Substitutions in a nanobody designed against UDP-N-acetylglucosamine kinase

The target is UDP-N-acetylglucosamine kinase from Clostridia: MKRYTVIAGINGVGKSSLRGVLEGQGILLGHVIDADMIAREHHNDPISAGKQAIKEINECLKRDISFTQETTLAGRRIEQTMKQAKKQGYSISLFYVGISSMEESIIRIANRVRKGGHNIPTEDVLRRYKGRFEAFKRVVSYCDEITFYDNENGFVKVAELVNGIFRYTNGYRPAWLTELKTVVGWQEGKE

Our starting nanobody, numbered sequentially rather than by an antibody scheme, is: EVQLVESGGGLVQPGGSLRLSCAASGFSLKFSARIGWVRRAPGKGEELVARIDSPIGQTYYADSVKGRFTISADISKNTAYLQMNSLRVEDTAVYYCARENRRINSPGTFDIWGQGTLVTVSS

Co-folded model of the target and the binder:
């Protein structure tokens, strides 16, 4: 059974470390498309590295083989890849990673700059931060399974969405997960 | 207490139509779920008749029903439907609504079943 695995989160949350944990659990990732490794092999040329990543994705889809992509979910290409994979009968698994202290630090920094001045970049940073899950909202419907991890002190599974059910899997409720639920609307008053 | 409840079965003449309903509770068709209609007829095993991936709407049909049956989902009612047209005697069966388990490394089998609704096609 062919699978498209997506490991997602903002930069620095430990996406490649989670990949190793998943492999250690016996999860078959297929061909791994590692954007950071591709960038290093292409002398940190983002245009050439991006072109190579797209080529590898298209090769996997053409050959009907399982593959894994690490991403921030930024842009529209991830949704396009998910659409094509679903059309070809791939199962799609998303692993999302957050770190509570990183999220809190970004908010504190943005708020401190706002209080110290009346500049548009501060509001832009806060707006982009609060909107970071809009890309997630665009892709959630394509994912057959979503697993949420927090990596504050090692990877802890905190929730899952699978078979039409959102479920907390831990008593620890990081604030980024609560915000994500609000953006997606999983806990509307009709539940 | 995940449940699927079918309705809409009955007796119909060849060439007639029926619409089956599958009301889901305890999970949401708003978030990626795969619902199938499986039938069991005398002398035949289980046959997956139709399947829908909600909410994106991608469908599958068995060759035996293509062009005659249409599966759909109404997310606001959390209900899947099977519209069955041009019914034949060979379509006589108990029809089950089922949810496919989509967990990673799952064998891809149905994990929740409705009670079944009988469809009889005879003159």
């Amino acid at each position: 059974m062919k699978r498209y695995t997506v490991i997602a989160g903002i930069n620095g949350v430990g996406k490649s470390s989670l990949r190793g944990v998943l492999e250690g659990q016996g999860i078959l990732l297929g061909h791994v498309i590692d954007a950071d490794m591709i960038a290093r092999e292409h002398h940190n040329d983002p245009i050439s590295a991006g072109k190579q990543a797209i080529k590898e994705i298209n090769e996997c889809l053409k050959r009907d083989i399982s593959f894994t992509q690490e991403t921030t979910l930024a842009g529209r290409r991830i949704e396009q890849t998910m659409k094509q994979a679903k059309k070809q009968g791939y199962s799609i698994s998303l692993f999302y990673v957050g770190i509570s202290s990183m999220e809190e630090s970004i908010i504190r920094i943005a708020n401190r700059v706002r209080k110290g001045g009346h500049n548009i970049p501060t509001e832009d940073v806060l707006r982009r931060y609060k909107g970071r899950f809009e890309a997630f909202k665009r892709v959630v419907s394509y994912c057959d399974e979503i697993t949420f991890y927090d990596n504050e002190n090692g990877f802890v599974k905190v929730a899952e969405l699978v078979n039409g059910i959102f479920r907390y899997t831990n008593g620890y409720r990081p604030a980024w997960l609560t915000e994500l639920k609000t953006v997606v609307g999983w806990q509307e008053g009709k539940e | 207490e995940v449940q699927l409840v079918e309705s809409g079965g009955g007796l119909v003449q060849p060439g007639g139509s029926l619409r089956l309903s599958c009301a889901a509770s305890g999970f949401s068709l708003k978030f990626s779920a795969r619902i199938g209609w499986v039938r069991r007829a005398p002398g035949k095993g289980e046959e997956l008749v139709a399947r829908i991936d909600s909410p994106i709407g991608q469908t599958y049909y068995a060759d035996s029903v293509k062009g005659r049956f249409t599966i759909s989902a109404d997310i606001s009612k959390n209900t899947a439907y099977l519209q069955m047209n041009s019914l034949r005697v060979e379509d006589t069966a108990v029809y089950y609504c089922a949810r496919e388990n989509r967990r990673i490394n799952s064998p891809g089998t149905f994990d929740i079943w409705g009670q079944g609704t009988l469809v009889t096609v005879s003159s």

Nothing here is measured in an assay; the structures and all effects on binding are a model's predictions.

1. We begin in the binder's CDR1, changing serine 28 to threonine and serine 32 to glycine. The mutant is far inferior by the score to its parent, the starting design. Both serines form backbone hydrogen bonds with target Gly164, and the Ser32 side chain also bonds to the backbone of target Cys143. Glycine removes that hydroxyl and may loosen the loop, but the mutant has no reliable pose, and we cannot separate the substitutions.

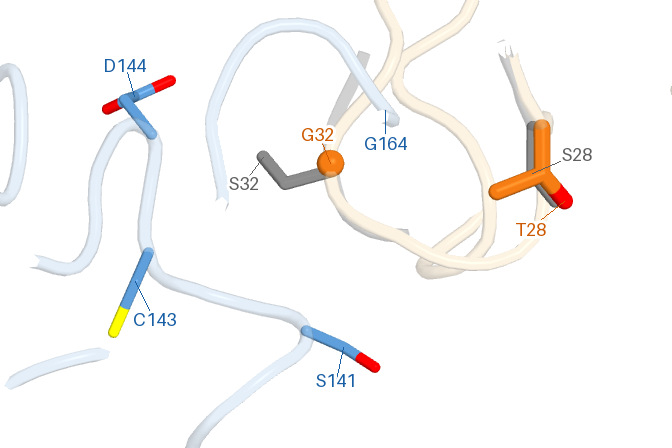
Serine 28 to threonine and serine 32 to glycine, with old side chains gray, new ones orange, and target Ser141, Cys143, Asp144 and Gly164 blue. The close-ups each come from a single predicted structure, whose polar contacts are dashed; some don't hold up in repeat predictions, and the text doesn't count them.

2. Changing phenylalanine 31 to tyrosine, also in CDR1, gives a design far inferior by the score. The parent's ring rests against target Leu161 and Trp186. An added hydroxyl may be hard to accommodate among such hydrophobic neighbours, though the new complex is too uncertain to show it.

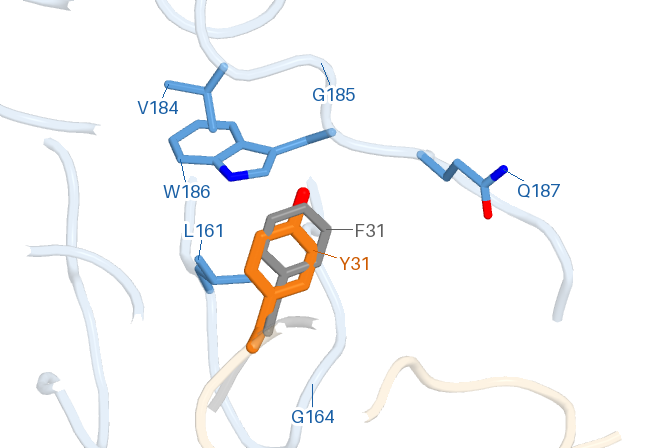
Phenylalanine 31 to tyrosine, with target residues including Leu161, Gly164 and Trp186.

3. In CDR3, we take asparagine 101 to threonine. By the score, this is far inferior, so the starting design remains the parent. Binder Asn101 hydrogen bonds to target Asn163, and the shorter, branched threonine may serve poorly in that arrangement. No dependable pose emerges to check this.

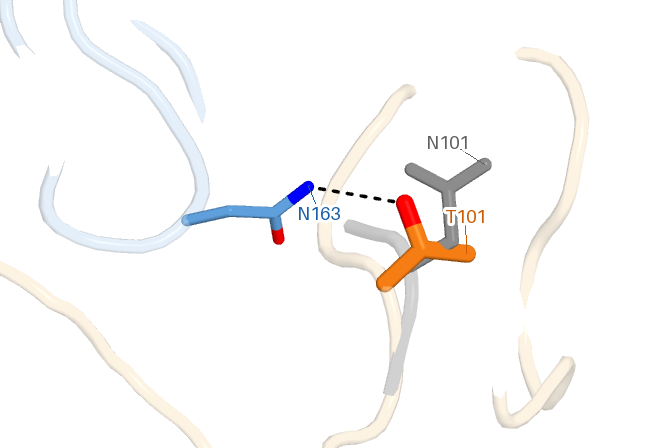
Asparagine 101 to threonine, with target Asn163.

4. Now we combine proline 55 to valine, in CDR2, with asparagine 101 to threonine. The pair is superior by the score and becomes the parent. Where proline touches target Ser141, valine reaches Tyr142 as well, while binder Thr101 has no steady partner. The whole nanobody shifts: its Phe27 and Ser28 release target Gly164, and its Phe31 moves from target Leu161 onto Val140, Ser141 and Gly164. Only Val55 separates this mutant from the previous one, so valine makes the difference when Thr101 is present, perhaps by freeing the backbone and fitting against the target's helix.

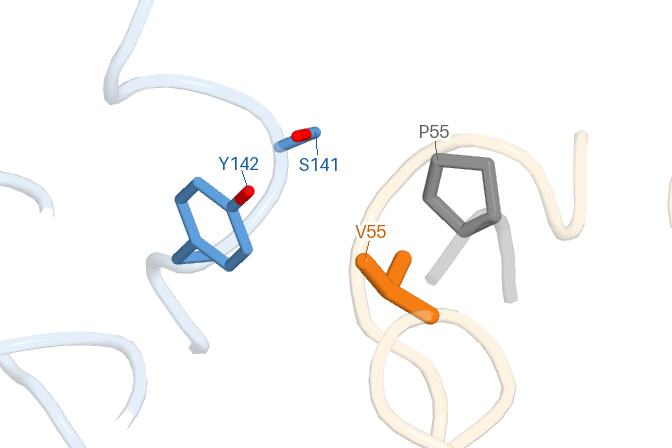
Proline 55 to valine, with target Ser141 and Tyr142.

5. Next come lysine 30 to tyrosine in CDR1 and arginine 102 to valine in CDR3, which together are inferior by the score. Tyr30 settles against target Ser141, which lysine only grazes, but binder Phe31 loses its contact there. Val102 still lies against target Met1 and Asp144, yet lacks the arginine's hydrogen bond to target Ser91 and its backbone bond to target Arg3. These losses may outweigh the contacts gained elsewhere in CDR3.

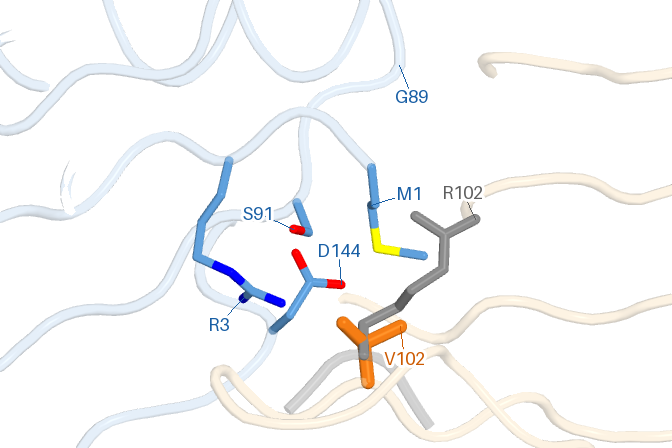
Arginine 102 to valine, with target Met1, Arg3, Gly89, Ser91 and Asp144.

6. With valine 55 to proline in CDR2 and isoleucine 104 to tyrosine in CDR3, the design is far inferior by the score. It cannot be placed on the target with confidence. The parent's Ile104 nestles among target Arg3, Ile27, Phe95 and Glu145, where tyrosine may be too bulky. However, this mutant also recreates the Pro55 and Thr101 pairing of mutant 3, which could be explanation enough.

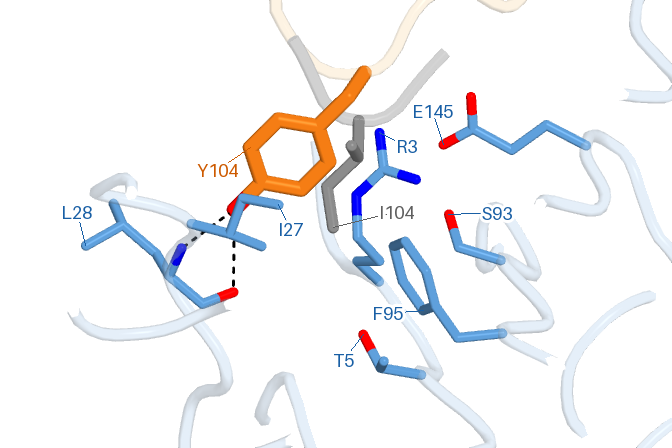
Isoleucine 104 to tyrosine, with target residues including Arg3, Ile27, Phe95 and Glu145.

7. We change phenylalanine 27 to threonine in CDR1 and arginine 102 to asparagine in CDR3, and the result is far inferior by the score. In the parent, Phe27 leans on target Ile165, while Arg102 engages target Met1, Arg3, Ser91 and Asp144. Shortening both side chains plausibly takes support from both loops, though we have no trustworthy pose to inspect.

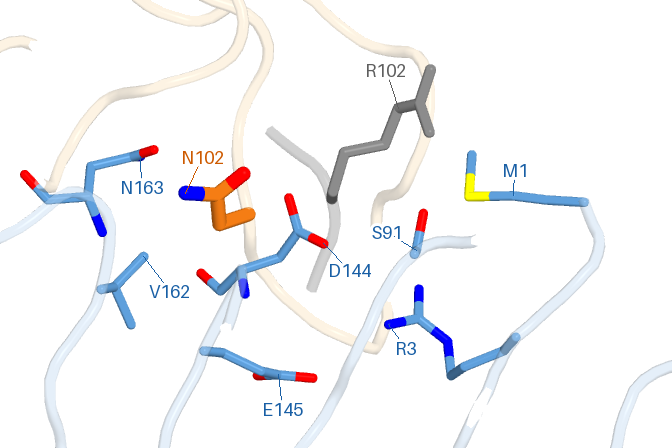
Arginine 102 to asparagine, laid onto the parent's pose, with target residues including Met1, Arg3, Ser91 and Asp144.

8. Isoleucine 56 to glutamate in CDR2, paired with isoleucine 104 to valine in CDR3, is far inferior by the score. Binder Ile56 lies along target Lys83, Lys86 and Lys87, so an acid might seem a natural partner. But lysines also have long hydrocarbon stems, which may be what this position uses. Valine at 104, meanwhile, offers less bulk to target Ile27 and Phe95. The pose is unresolved, and either substitution could be responsible.

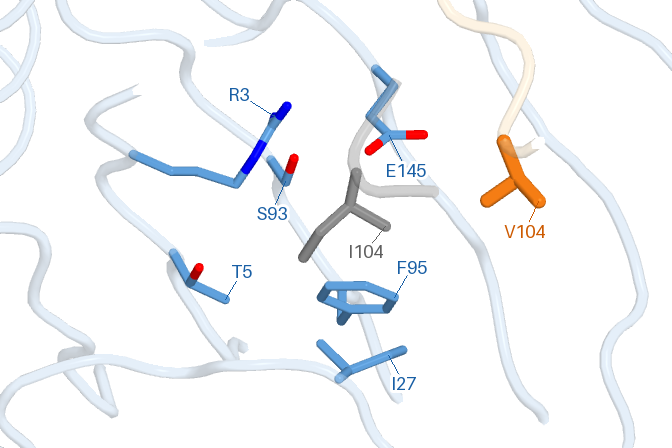
Isoleucine 104 to valine, laid onto the parent's pose, with target residues including Arg3, Ile27, Phe95 and Glu145.

9. Taking isoleucine 56 to valine alone yields a mutant that is superior by the score, and we carry it forward. Val56 keeps target Lys86 and Lys87 and trades Lys83 for Tyr142, so the smaller hydrophobic group seems to sit better between these helices. In CDR3, Thr101 gains a hydrogen bond to target Asn163 and Ile104 reaches target Ser93, while Arg102 loses its backbone bond to target Arg3.

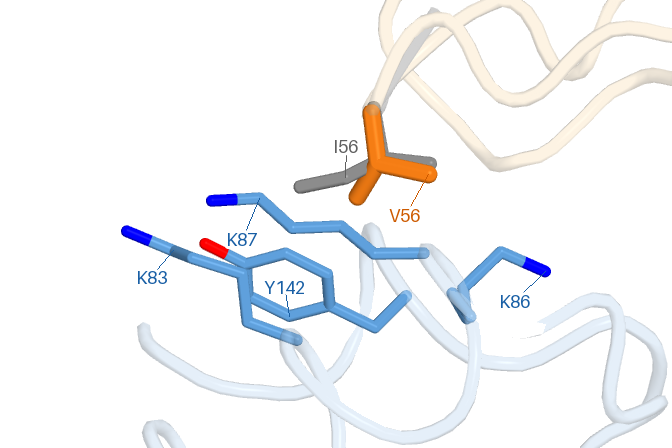
Isoleucine 56 to valine, with target Lys83, Lys86, Lys87 and Tyr142.

10. Here we have alanine 33 to serine in CDR1 and aspartate 53 to glutamate in CDR2. By the score the mutant is superior, and it becomes the parent. Binder position 33 only brushes target Asn163, before and after. Asp53 forms a salt bridge with target Lys86 but sits near the like charge of target Asp144, whereas Glu53 simply rests against Lys86. Relief of that repulsion may help, but the contacts do not clearly explain the gain or assign it to either substitution.

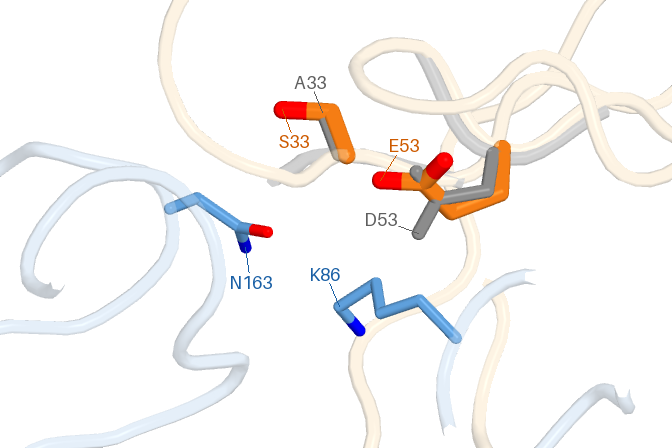
Aspartate 53 to glutamate and alanine 33 to serine, with target Lys86 and Asn163.

11. Arginine 34 to tyrosine, in CDR1, comes out about level by the score, and the parent stays. Arginine forms a salt bridge with target Asp144 but lies near the positive target Lys86. Tyrosine gives up the bridge, hydrogen bonds to Lys86 instead, and preserves a bond to the backbone of target Tyr90. This looks like an even trade, with mixed gains and losses elsewhere.

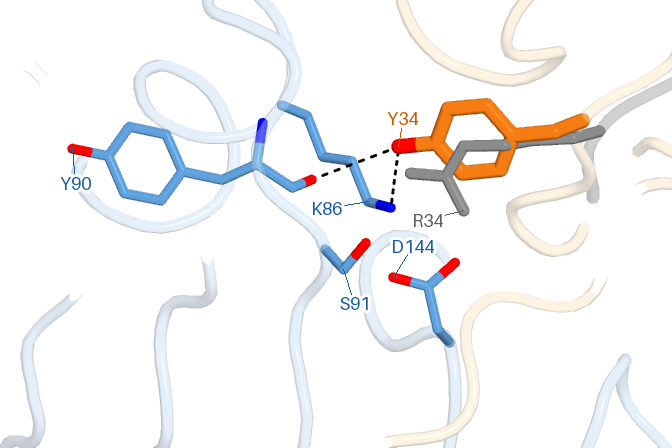
Arginine 34 to tyrosine, with target Lys86, Tyr90, Ser91 and Asp144.

12. Within CDR2, we return glutamate 53 to aspartate and valine 55 to proline. This mutant is far inferior by the score. Asp53 has no lasting contact with target Lys86, and Pro55 leaves target Tyr142 and merely skims Ser141. Binder Arg34 also loses its bonds to target Tyr90 and Asp144, and new hydrogen bonds from binder Ser32 and Arg99 apparently fail to compensate. The result fits the earlier evidence for Val55, although aspartate may contribute.

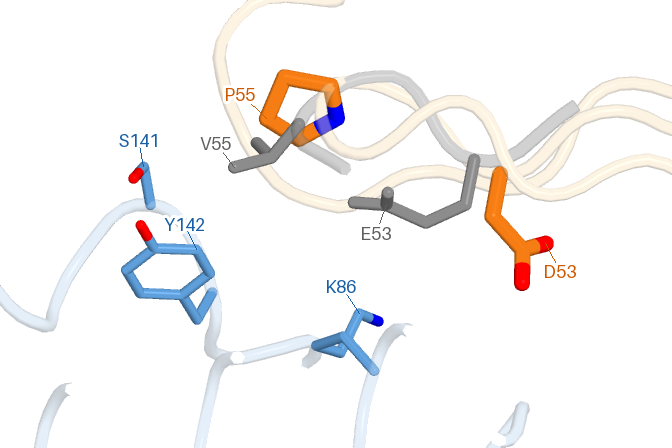
Valine 55 to proline and glutamate 53 to aspartate, with target Lys86, Ser141 and Tyr142.

13. When we change arginine 103 to threonine in CDR3, the design is roughly equivalent by the score and is not kept. Threonine retains the packing against target Glu145 and Val162 but loses the salt bridges to Glu145 and Glu160 and a backbone bond to target Arg3. It also escapes the like charge of target Lys157. Perhaps the packing matters more, since salt bridges often barely repay the cost of shedding water.

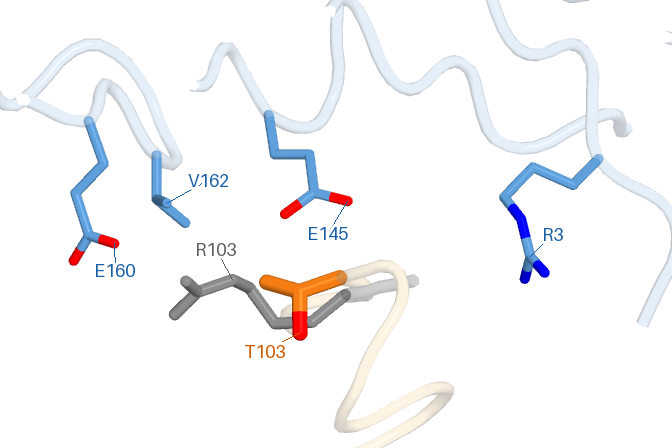
Arginine 103 to threonine, with target Arg3, Glu145, Glu160 and Val162.

14. Further along CDR3, asparagine 105 to glycine leaves the score essentially unchanged, so we keep the parent. Asparagine touches target Ile27, while glycine makes no consistent contact. We can infer that this meeting of a polar side chain and a hydrophobic residue contributes little.

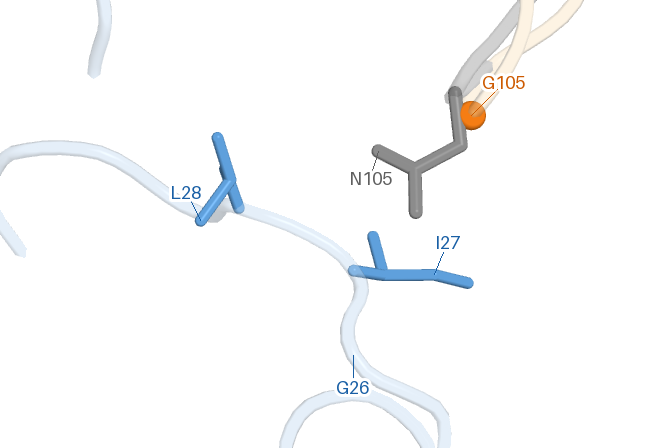
Asparagine 105 to glycine, with target Gly26, Ile27 and Leu28.

15. Combining phenylalanine 31 to methionine in CDR1 with asparagine 105 to tryptophan in CDR3 makes the design far inferior by the score. The parent's Phe31 lies against target Val140, Ser141 and Gly164, and a flexible methionine may replace that flat ring poorly. Tryptophan could also crowd target Ile27. Without a credible pose, both explanations remain open.

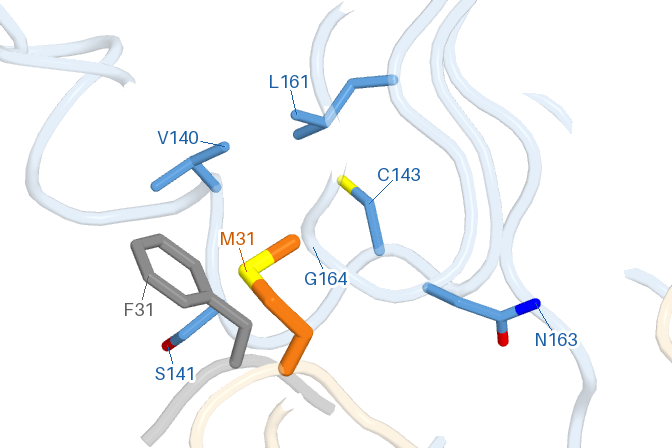
Phenylalanine 31 to methionine, with target residues including Val140, Ser141 and Gly164.

16. We pair lysine 30 to tyrosine in CDR1 with valine 56 to aspartate in CDR2. By the score, the mutant is far inferior, and its placement is uncertain. Binder Lys30 hardly meets target Ser141, whereas Val56 fits against target Lys86, Lys87 and Tyr142. As in mutant 8, a charge may be unwelcome where a hydrophobic group packs, but neither acid is tested alone.

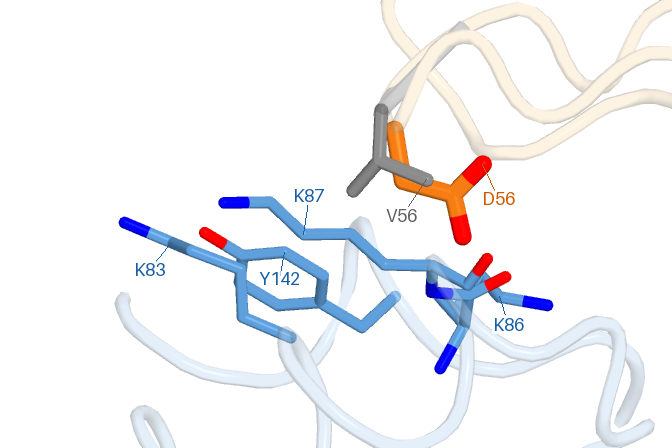
Valine 56 to aspartate, laid onto the parent's pose, with target Lys83, Lys86, Lys87 and Tyr142.

The best design overall is mutant 10, far superior by the score to the start. It carries alanine 33 to serine, aspartate 53 to glutamate, proline 55 to valine, isoleucine 56 to valine and asparagine 101 to threonine, and its interface is predicted with confidence.

Its sequence is: EVQLVESGGGLVQPGGSLRLSCAASGFSLKFSSRIGWVRRAPGKGEELVARIESVVGQTYYADSVKGRFTISADISKNTAYLQMNSLRVEDTAVYYCARETRRINSPGTFDIWGQGTLVTVSS

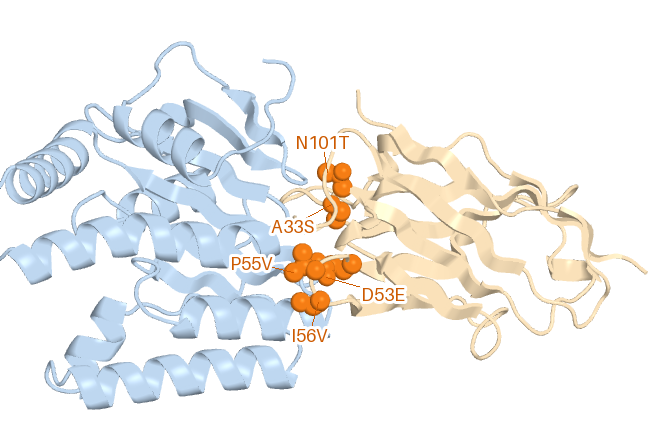
The whole final complex, with the target pale blue, the binder pale orange, and side chains that differ from the start as orange spheres.

So what does this target want? Most clearly, the predictions favor small, branched hydrophobic side chains at binder positions 55 and 56, against the helical surface formed by target Lys86, Lys87, Ser141 and Tyr142. Nearby, they favor binder Glu53 and Ser33, tested as a pair, and accept arginine or tyrosine at 34, bonding to the backbone of target Tyr90.

Less directly, they favor keeping the binder's aromatic Phe27 on target Ile165 and Phe31 on target Val140, Ser141 and Gly164. In CDR3, they favor the long Arg102 reaching target Ser91 and the hydrophobic Ile104 against target Ile27 and Phe95, while positions 103 and 105 tolerate smaller residues.

On the binder, the predictions argue against proline at 55 alongside Thr101, against tyrosine at 31 in the starting pose and, more tentatively, against an acid at 56, however inviting the target's lysines look.